# Mutational analysis of a nanobody against a nucleotidyltransferase family protein

The target was a nucleotidyltransferase family protein from Gammaproteobacteria.

Target sequence: MSTKPVIGLLLAAGLSSRYRAVSGRHKLLEAVPDGLPGAGTPLALCAARSLRAGTDAVLAIVRPEDEPLAGLLAASGCEVLGFASPGLGASLAFGVRARPEAGGWLVLPADLPFVRPSTVQAVRAALAVSPCAAPAYRNQRGHPVGFGARHYAALAALDGDRGARDLLETRGWQRIGVDDPGCVADIDVPADLEACLRPR

Starting nanobody, numbered sequentially like the target: EVQLVESGGGVVQPGGSLRLSCAASGSLSRFSFTAWYRQAPGKQRELVALIARDGYIYSADSVKGRFTISRVNAKDTVYLQMNSLRPEDTALYYCYMSRFGGYRFVHYWGQGTLVTVSS

Folding the sequences together gives this model.
Amino acid sequence: MSTKPVIGLLLAAGLSSRYRAVSGRHKLLEAVPDGLPGAGTPLALCAARSLRAGTDAVLAIVRPEDEPLAGLLAASGCEVLGFASPGLGASLAFGVRARPEAGGWLVLPADLPFVRPSTVQAVRAALAVSPCAAPAYRNQRGHPVGFGARHYAALAALDGDRGARDLLETRGWQRIGVDDPGCVADIDVPADLEACLRPR
Amino acid sequence: EVQLVESGGGVVQPGGSLRLSCAASGSLSRFSFTAWYRQAPGKQRELVALIARDGYIYSADSVKGRFTISRVNAKDTVYLQMNSLRPEDTALYYCYMSRFGGYRFVHYWGQGTLVTVSS
């Protein structure tokens, strides 16, 4: 575990259908609005940078036709793989199979641009003593979710739209309490960015 | 085999302008995205600006408002217009292009063109 790389898996192959329906724009290429951390930076870059802060390399899963997103993530230093993904579970399995030699994987959907680097680092550190870990903000499980290498077979077998939820519920996970609302703040529509400007 | 040929580098005074060109040996339309990178002495290579086939543009914060990337498919050429040049822009500038090759993106690099902004 300690000598093998821990790979960040950035899941960016979603269609962003709800965001496009409201705005007509690609969610992950949107710039962070003024008043939030990373103002002016595309959402996908924020997520990629945070994930890189606690991993040895980032592997980004992007739809092959999403050329601007692929270019942006490659330019940020990610290894980019194209996958016409049917869902999050399939994207995760594809990424795990691309790096079977990893000591573990930290999995972050790209629509969580505000996860703090310190949260990513805390999840990475927890893998030294637990085969599965995730952050929690006010009793809500957040991202990234970390998996040790022993979970390879279960992760590689995921398909469709189902993520790793059943695996976490069946196998258990180390809870890491964090004061990081960004670990649960996924962006699905433009209003979600507005909500981040007005924390309650 | 794809070859990228940069031109337009040189020595310029602070506040001046240069236009870099990158000609591809073949149709530019086959590349998913193109970019300019730069590497100053003793520093890591960094992205300056990127333009995707559909026209999406990203520029680094350090050059926003001063540098403009453009892509002219009819000429199979990518340009970087560099205005309001500063000494810290001194670097070797590399043309970069990429295309999808099945499941990985294939990357092509030029040899670089030197830009020196004398103080």

All structures and changes in binding described here were computed, and none was measured.

## CDR2 and the target helix around E67

The first step, R53K, replaced a CDR2 arginine that formed a salt bridge with target E67. The predicted consequence for complex formation was a large loss relative to the starting design, which remained the incumbent, or best design so far. The variant could not be placed reliably on the target. Lysine kept the positive charge, so the site probably depended on arginine's longer reach or its forked guanidinium group.

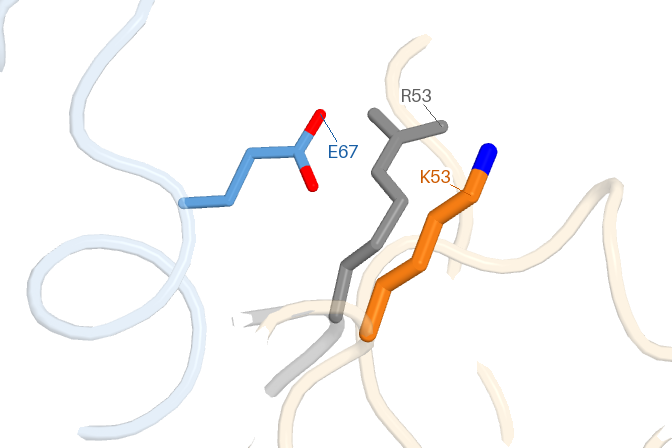
R53K beside target E67, with the old side chain in gray, the new one in orange and target residues in blue. In every panel, a dashed line is a polar contact in that particular model; only those that persist from model to model count as bonds in the text.

L50F/R53H changed the same arginine together with binder L50, which rested against target G71. The net result was much poorer predicted binding, and the pair was discarded. No dependable binding mode emerged. Histidine is short and mostly uncharged, and phenylalanine may have crowded the helix, but their effects could not be separated.

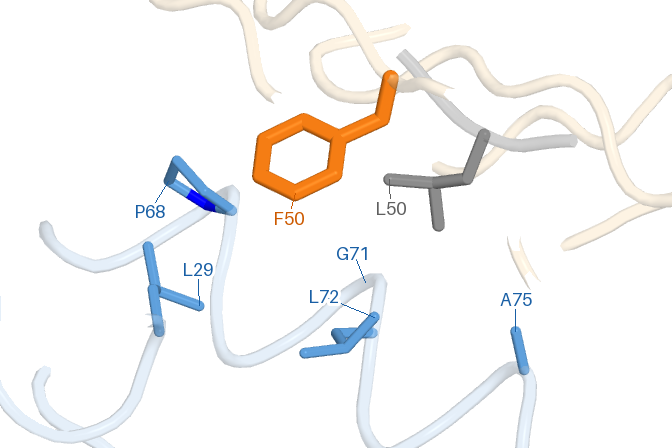
L50F with target L29, P68, G71, L72 and A75.

A52L enlarged a CDR2 alanine that touched target P68. It yielded a binder predicted to grip the target far less firmly than the incumbent. Leucine still met P68, but the nanobody shifted. Binder S32 lost its packing against target E67, and binder F33 left A70 and A74, while binder Y96 reached A75 and binder F100 reached A70 and L81. The larger side chain seemed to lever CDR1 away from the helix.

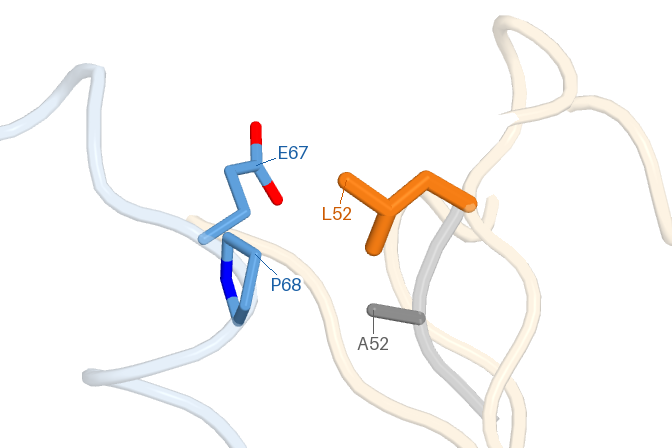
A52L with target E67 and P68.

Y58F removed the hydroxyl from a CDR2 tyrosine lying against target P42, L45 and L72. Its predicted binding placed it above the incumbent, which it replaced. Phenylalanine retained all three contacts. Because these partners were nonpolar, the gain plausibly came from no longer burying a polar group among them.

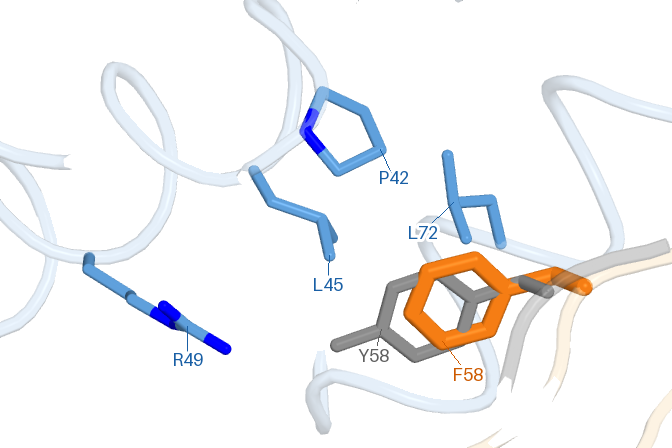
Y58F with target P42, L45, R49 and L72.

Y56H/F58Y restored that hydroxyl and altered binder Y56, which lay against target L29 and P68. Modeling suggested that the pair greatly loosened binding, and it was dropped. No convincing complex was obtained. This variant differed from the starting design only by Y56H, which implicated the histidine: its smaller, more polar ring was probably a poor cover for leucine and proline.

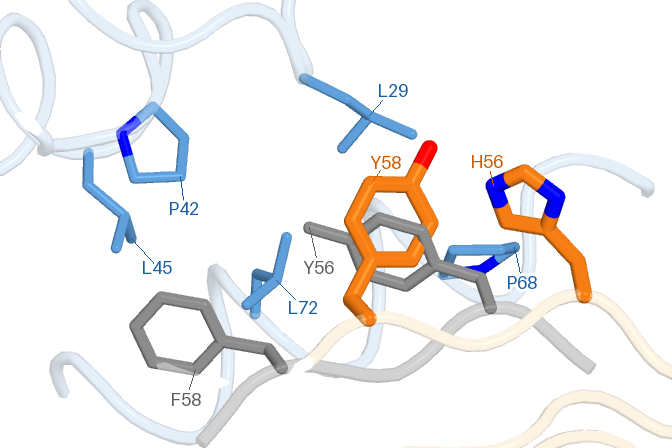
Y56H/F58Y with target L29, P42, L45, P68 and L72.

## Contacts across the three CDRs

F33I/F58I exchanged two binder rings for isoleucine. F33, in CDR1, spanned target A70, G71 and A74, while F58 covered P42, L45 and L72. The expected effect on complex formation was a large loss, so the incumbent stood. The binder's position became uncertain. Compact, branched side chains may have covered these surfaces less well than flat rings, although neither mutation was tested alone.

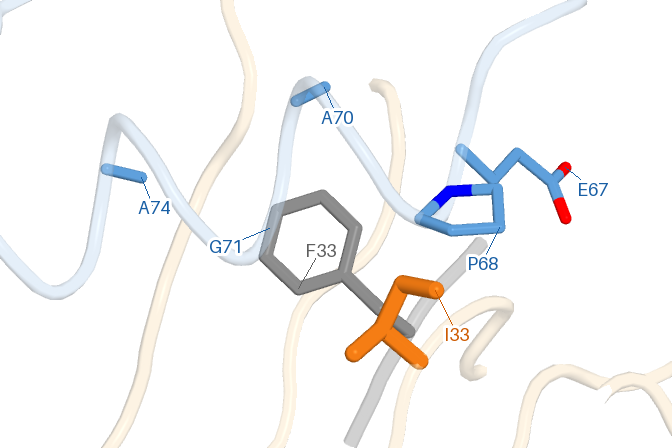
F33I with target E67, P68, A70, G71 and A74.

R53Y put a neutral aromatic residue in place of the arginine that both leaned on target E67 and paired with its charge. The upshot was far poorer predicted binding, and the arginine stayed. The model did not settle on a trustworthy arrangement. Tyrosine can donate a hydrogen bond, but that was presumably no substitute for the salt bridge.

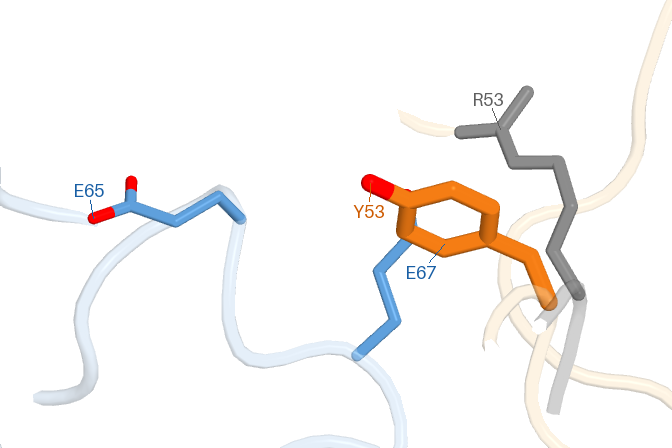
R53Y, laid onto the earlier design's pose, with target E65 and E67.

F100Y/Y103W changed two CDR3 residues. F100 touched target P64 and G82, and Y103 formed a backbone-to-backbone hydrogen bond with G82, in a strand. The resulting binder was predicted to hold the target much less firmly and was set aside. It had no well-defined placement. Both mutations added bulk, and either might have disturbed the close approach that backbone pairing requires.

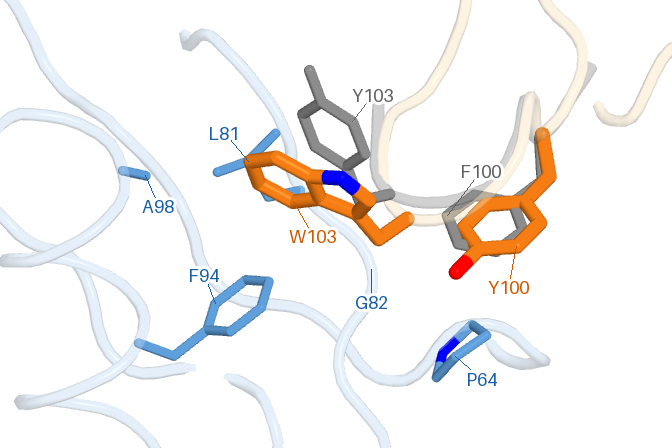
F100Y/Y103W with target P64, L81, G82, F94 and A98.

L50T/A52F shortened the binder residue facing target G71 and enlarged the one facing P68. In predicted binding it fell far below the incumbent. No credible pose was found. Crowding at position 52 would agree with the A52L result, but the loss of leucine's nonpolar surface could also have contributed.

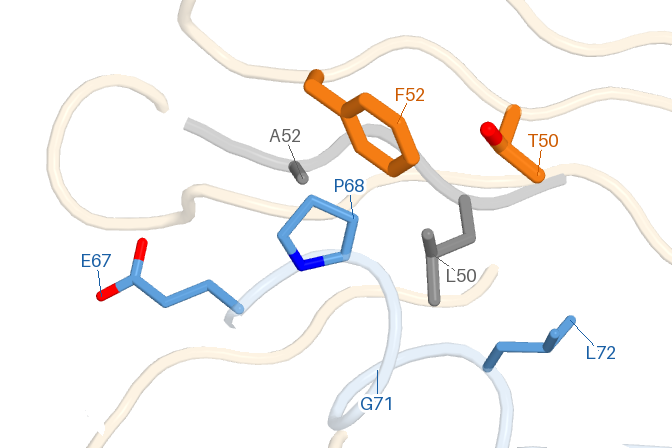
L50T/A52F with target E67, P68, G71 and L72.

A52V/F105Y combined a modest enlargement beside target P68 with a hydroxyl on the CDR3 ring that touched target A70 and V80. The modeled complex indicated tighter binding, and both mutations joined Y58F in the incumbent. V52 now contacted E67 as well as P68, Y105 kept both partners, and binder Y103 gained contact with target L81. Valine may have filled a small gap, although the benefit could not be assigned to either mutation.

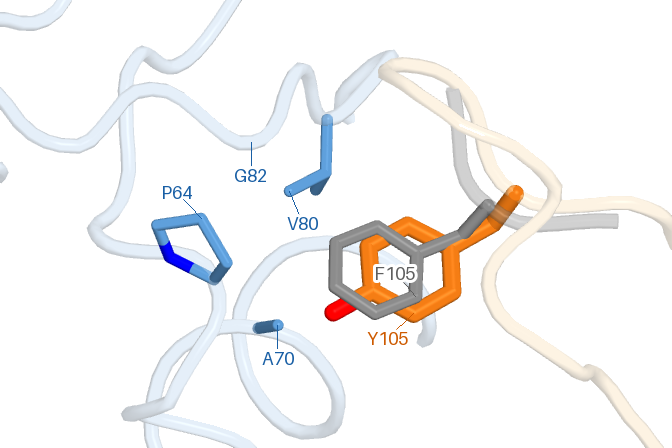
F105Y with target P64, A70, V80 and G82.

Y56F removed the hydroxyl from the CDR2 ring against target L29 and P68. The predicted consequence was a loss of binding, and the tyrosine was retained. Phenylalanine touched the same two residues, so the contacts did not explain the result. The substitution favored at position 58 did not transfer to its neighbor.

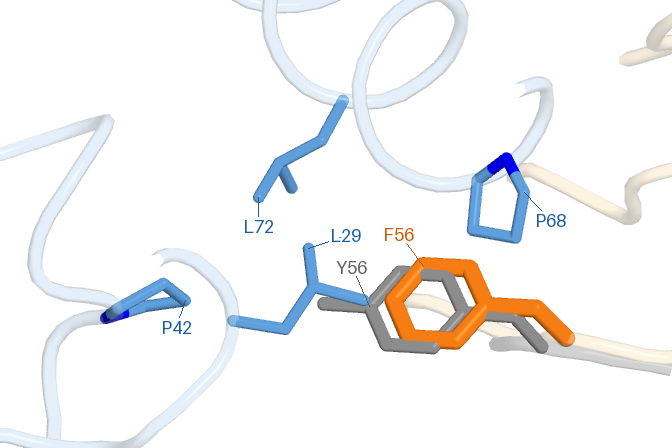
Y56F with target L29, P42, P68 and L72.

## The salt bridges and the target strand

R53K/R104Y altered two binder arginines: R53, paired with target E67, and R104 in CDR3, which paired with E79 and lay against L81. The overall verdict was much poorer predicted binding, and neither mutation was kept. K53 only grazed E67. Y104 preserved the L81 contact without the salt bridge, and binder Y103 lost its own contact with L81. Losing both ion pairs probably accounted for the decline.

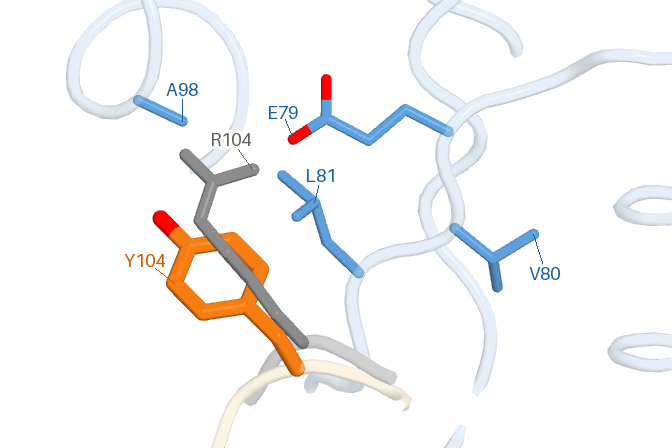
R104Y with target E79, V80, L81 and A98.

R53Y was then tested in the background containing A52V/F105Y, where the arginine still paired with target E67. It gave a binder expected to grip far less firmly than the incumbent. Again no reliable complex emerged, suggesting that the neighboring valine had not relieved the need for the salt bridge.

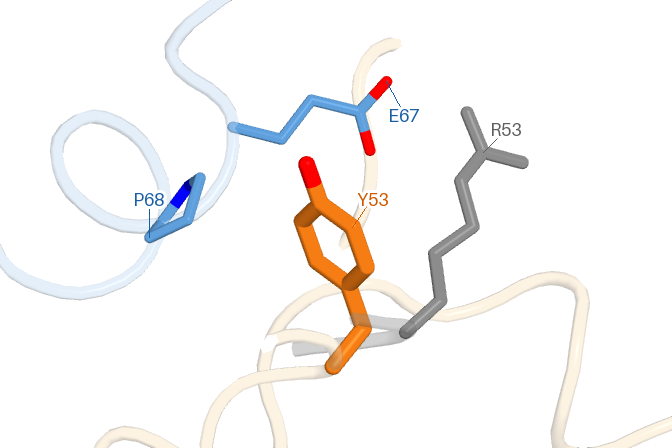
R53Y with target E67 and P68.

Y103S removed a CDR3 ring that by now lay against target L81 and F94, while its backbone bonded to G82. The prediction placed it far below the incumbent. Serine preserved the backbone hydrogen bond but reached neither hydrophobic residue. The ring therefore appeared to supply packing that backbone pairing alone could not replace.

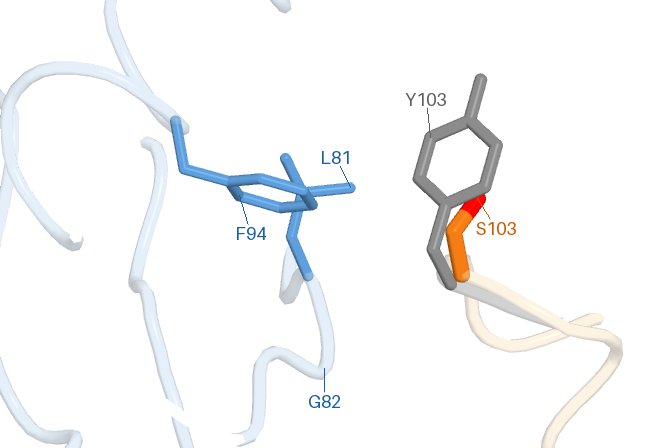
Y103S with target L81, G82 and F94.

R104F changed only the arginine that paired with target E79 and rested on L81. The model suggested looser binding, so the incumbent was unchanged. Phenylalanine lost the salt bridge and merely brushed V80 and L81. Arginine probably suited this site because it offered both a charged tip and an aliphatic stem.

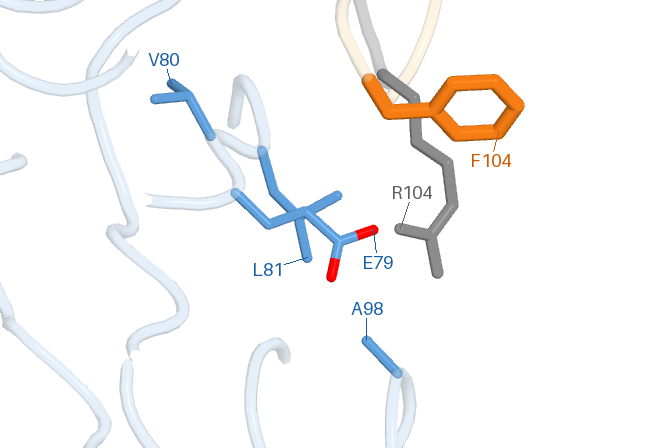
R104F with target E79, V80, L81 and A98.

## Contacts with target P68 and P64

V52I added one carbon to the binder valine against target E67 and P68. The predicted effect on complex formation was a large loss, and valine was kept. Isoleucine held both contacts, but the pose moved. Binder S32 lost its hydrogen bond to target E67, binder F33 slid from A70 and A74 to P68 and L72, and binder L50 also reached L72. As with leucine, the side chain seemed too large to leave CDR1 properly seated.

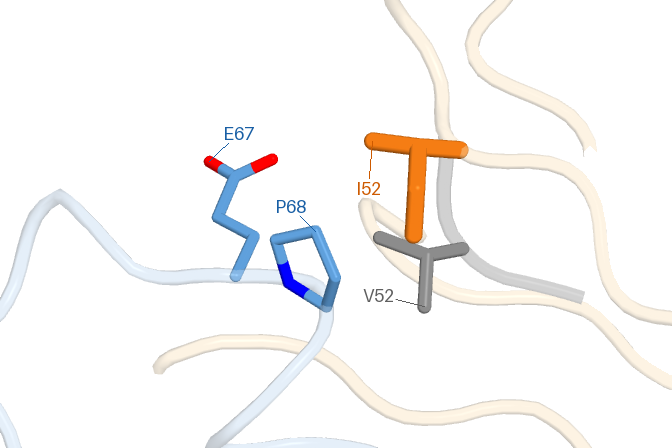
V52I with target E67 and P68.

F100L replaced the CDR3 ring touching target P64 and G82 with a smaller aliphatic side chain. The bottom line was improved predicted binding, and the variant became the incumbent. Leucine contacted only P64, and binder F58 lost its contact with target L45. The contacts thus offered no explanation, although leucine may have fitted more easily beside the loop.

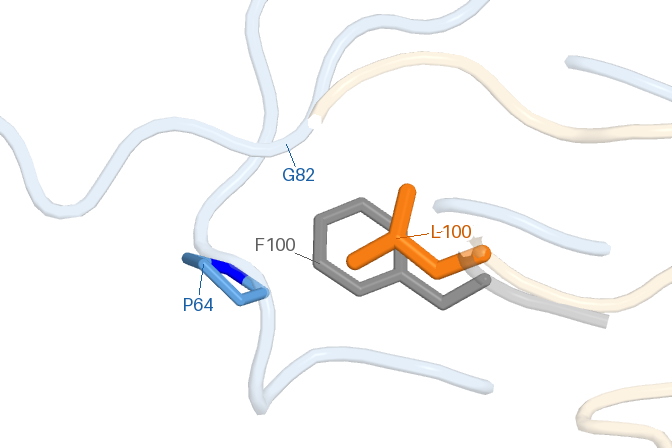
F100L with target P64 and G82.

## What the target wants from a binder

The best design carried A52V/Y58F/F100L/F105Y. It was predicted to bind far better than the starting nanobody, with a confidently modeled interface.

Its sequence was: EVQLVESGGGVVQPGGSLRLSCAASGSLSRFSFTAWYRQAPGKQRELVALIVRDGYIFSADSVKGRFTISRVNAKDTVYLQMNSLRPEDTALYYCYMSRLGGYRYVHYWGQGTLVTVSS

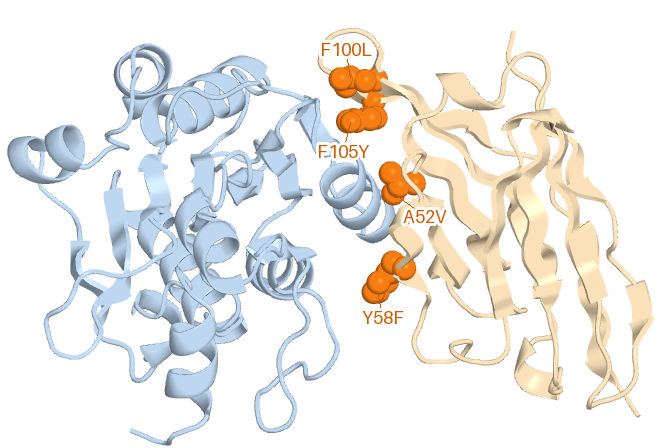
The whole final complex, with the target in pale blue, the binder in pale orange and side chains that differ from the start as orange spheres.

The predictions favored two binder arginines facing target glutamates. Every variant lacking R53, the partner of E67, fared far worse, even with lysine in its place. R104 paired with E79, lay against L81 and, in the best design, hydrogen-bonded to the backbone of A98. Aromatic replacements were disfavored at both positions.

Around the target helix, the predictions favored close, mostly nonpolar contacts. Binder F33 covered A70, G71 and A74, L50 met G71, framework L47 met A75, and S32 hydrogen-bonded to E67, although none of these was varied alone. Position 52 accommodated alanine or valine, whereas leucine and isoleucine displaced the binder. Tyrosine was preferred at 56, against target L29 and P68, and phenylalanine at 58, against P42 and L72.

Along the target strand, the models favored Y103, with its ring against L81 and F94 and its backbone paired with G82. Leucine was preferred to phenylalanine at 100, beside target P64, and either tyrosine or phenylalanine at 105 could contact A70 and V80. The clearest changes to avoid, by these predictions, were breaking either salt bridge, exceeding the size of valine at 52, placing histidine at 56 and removing the ring at 103.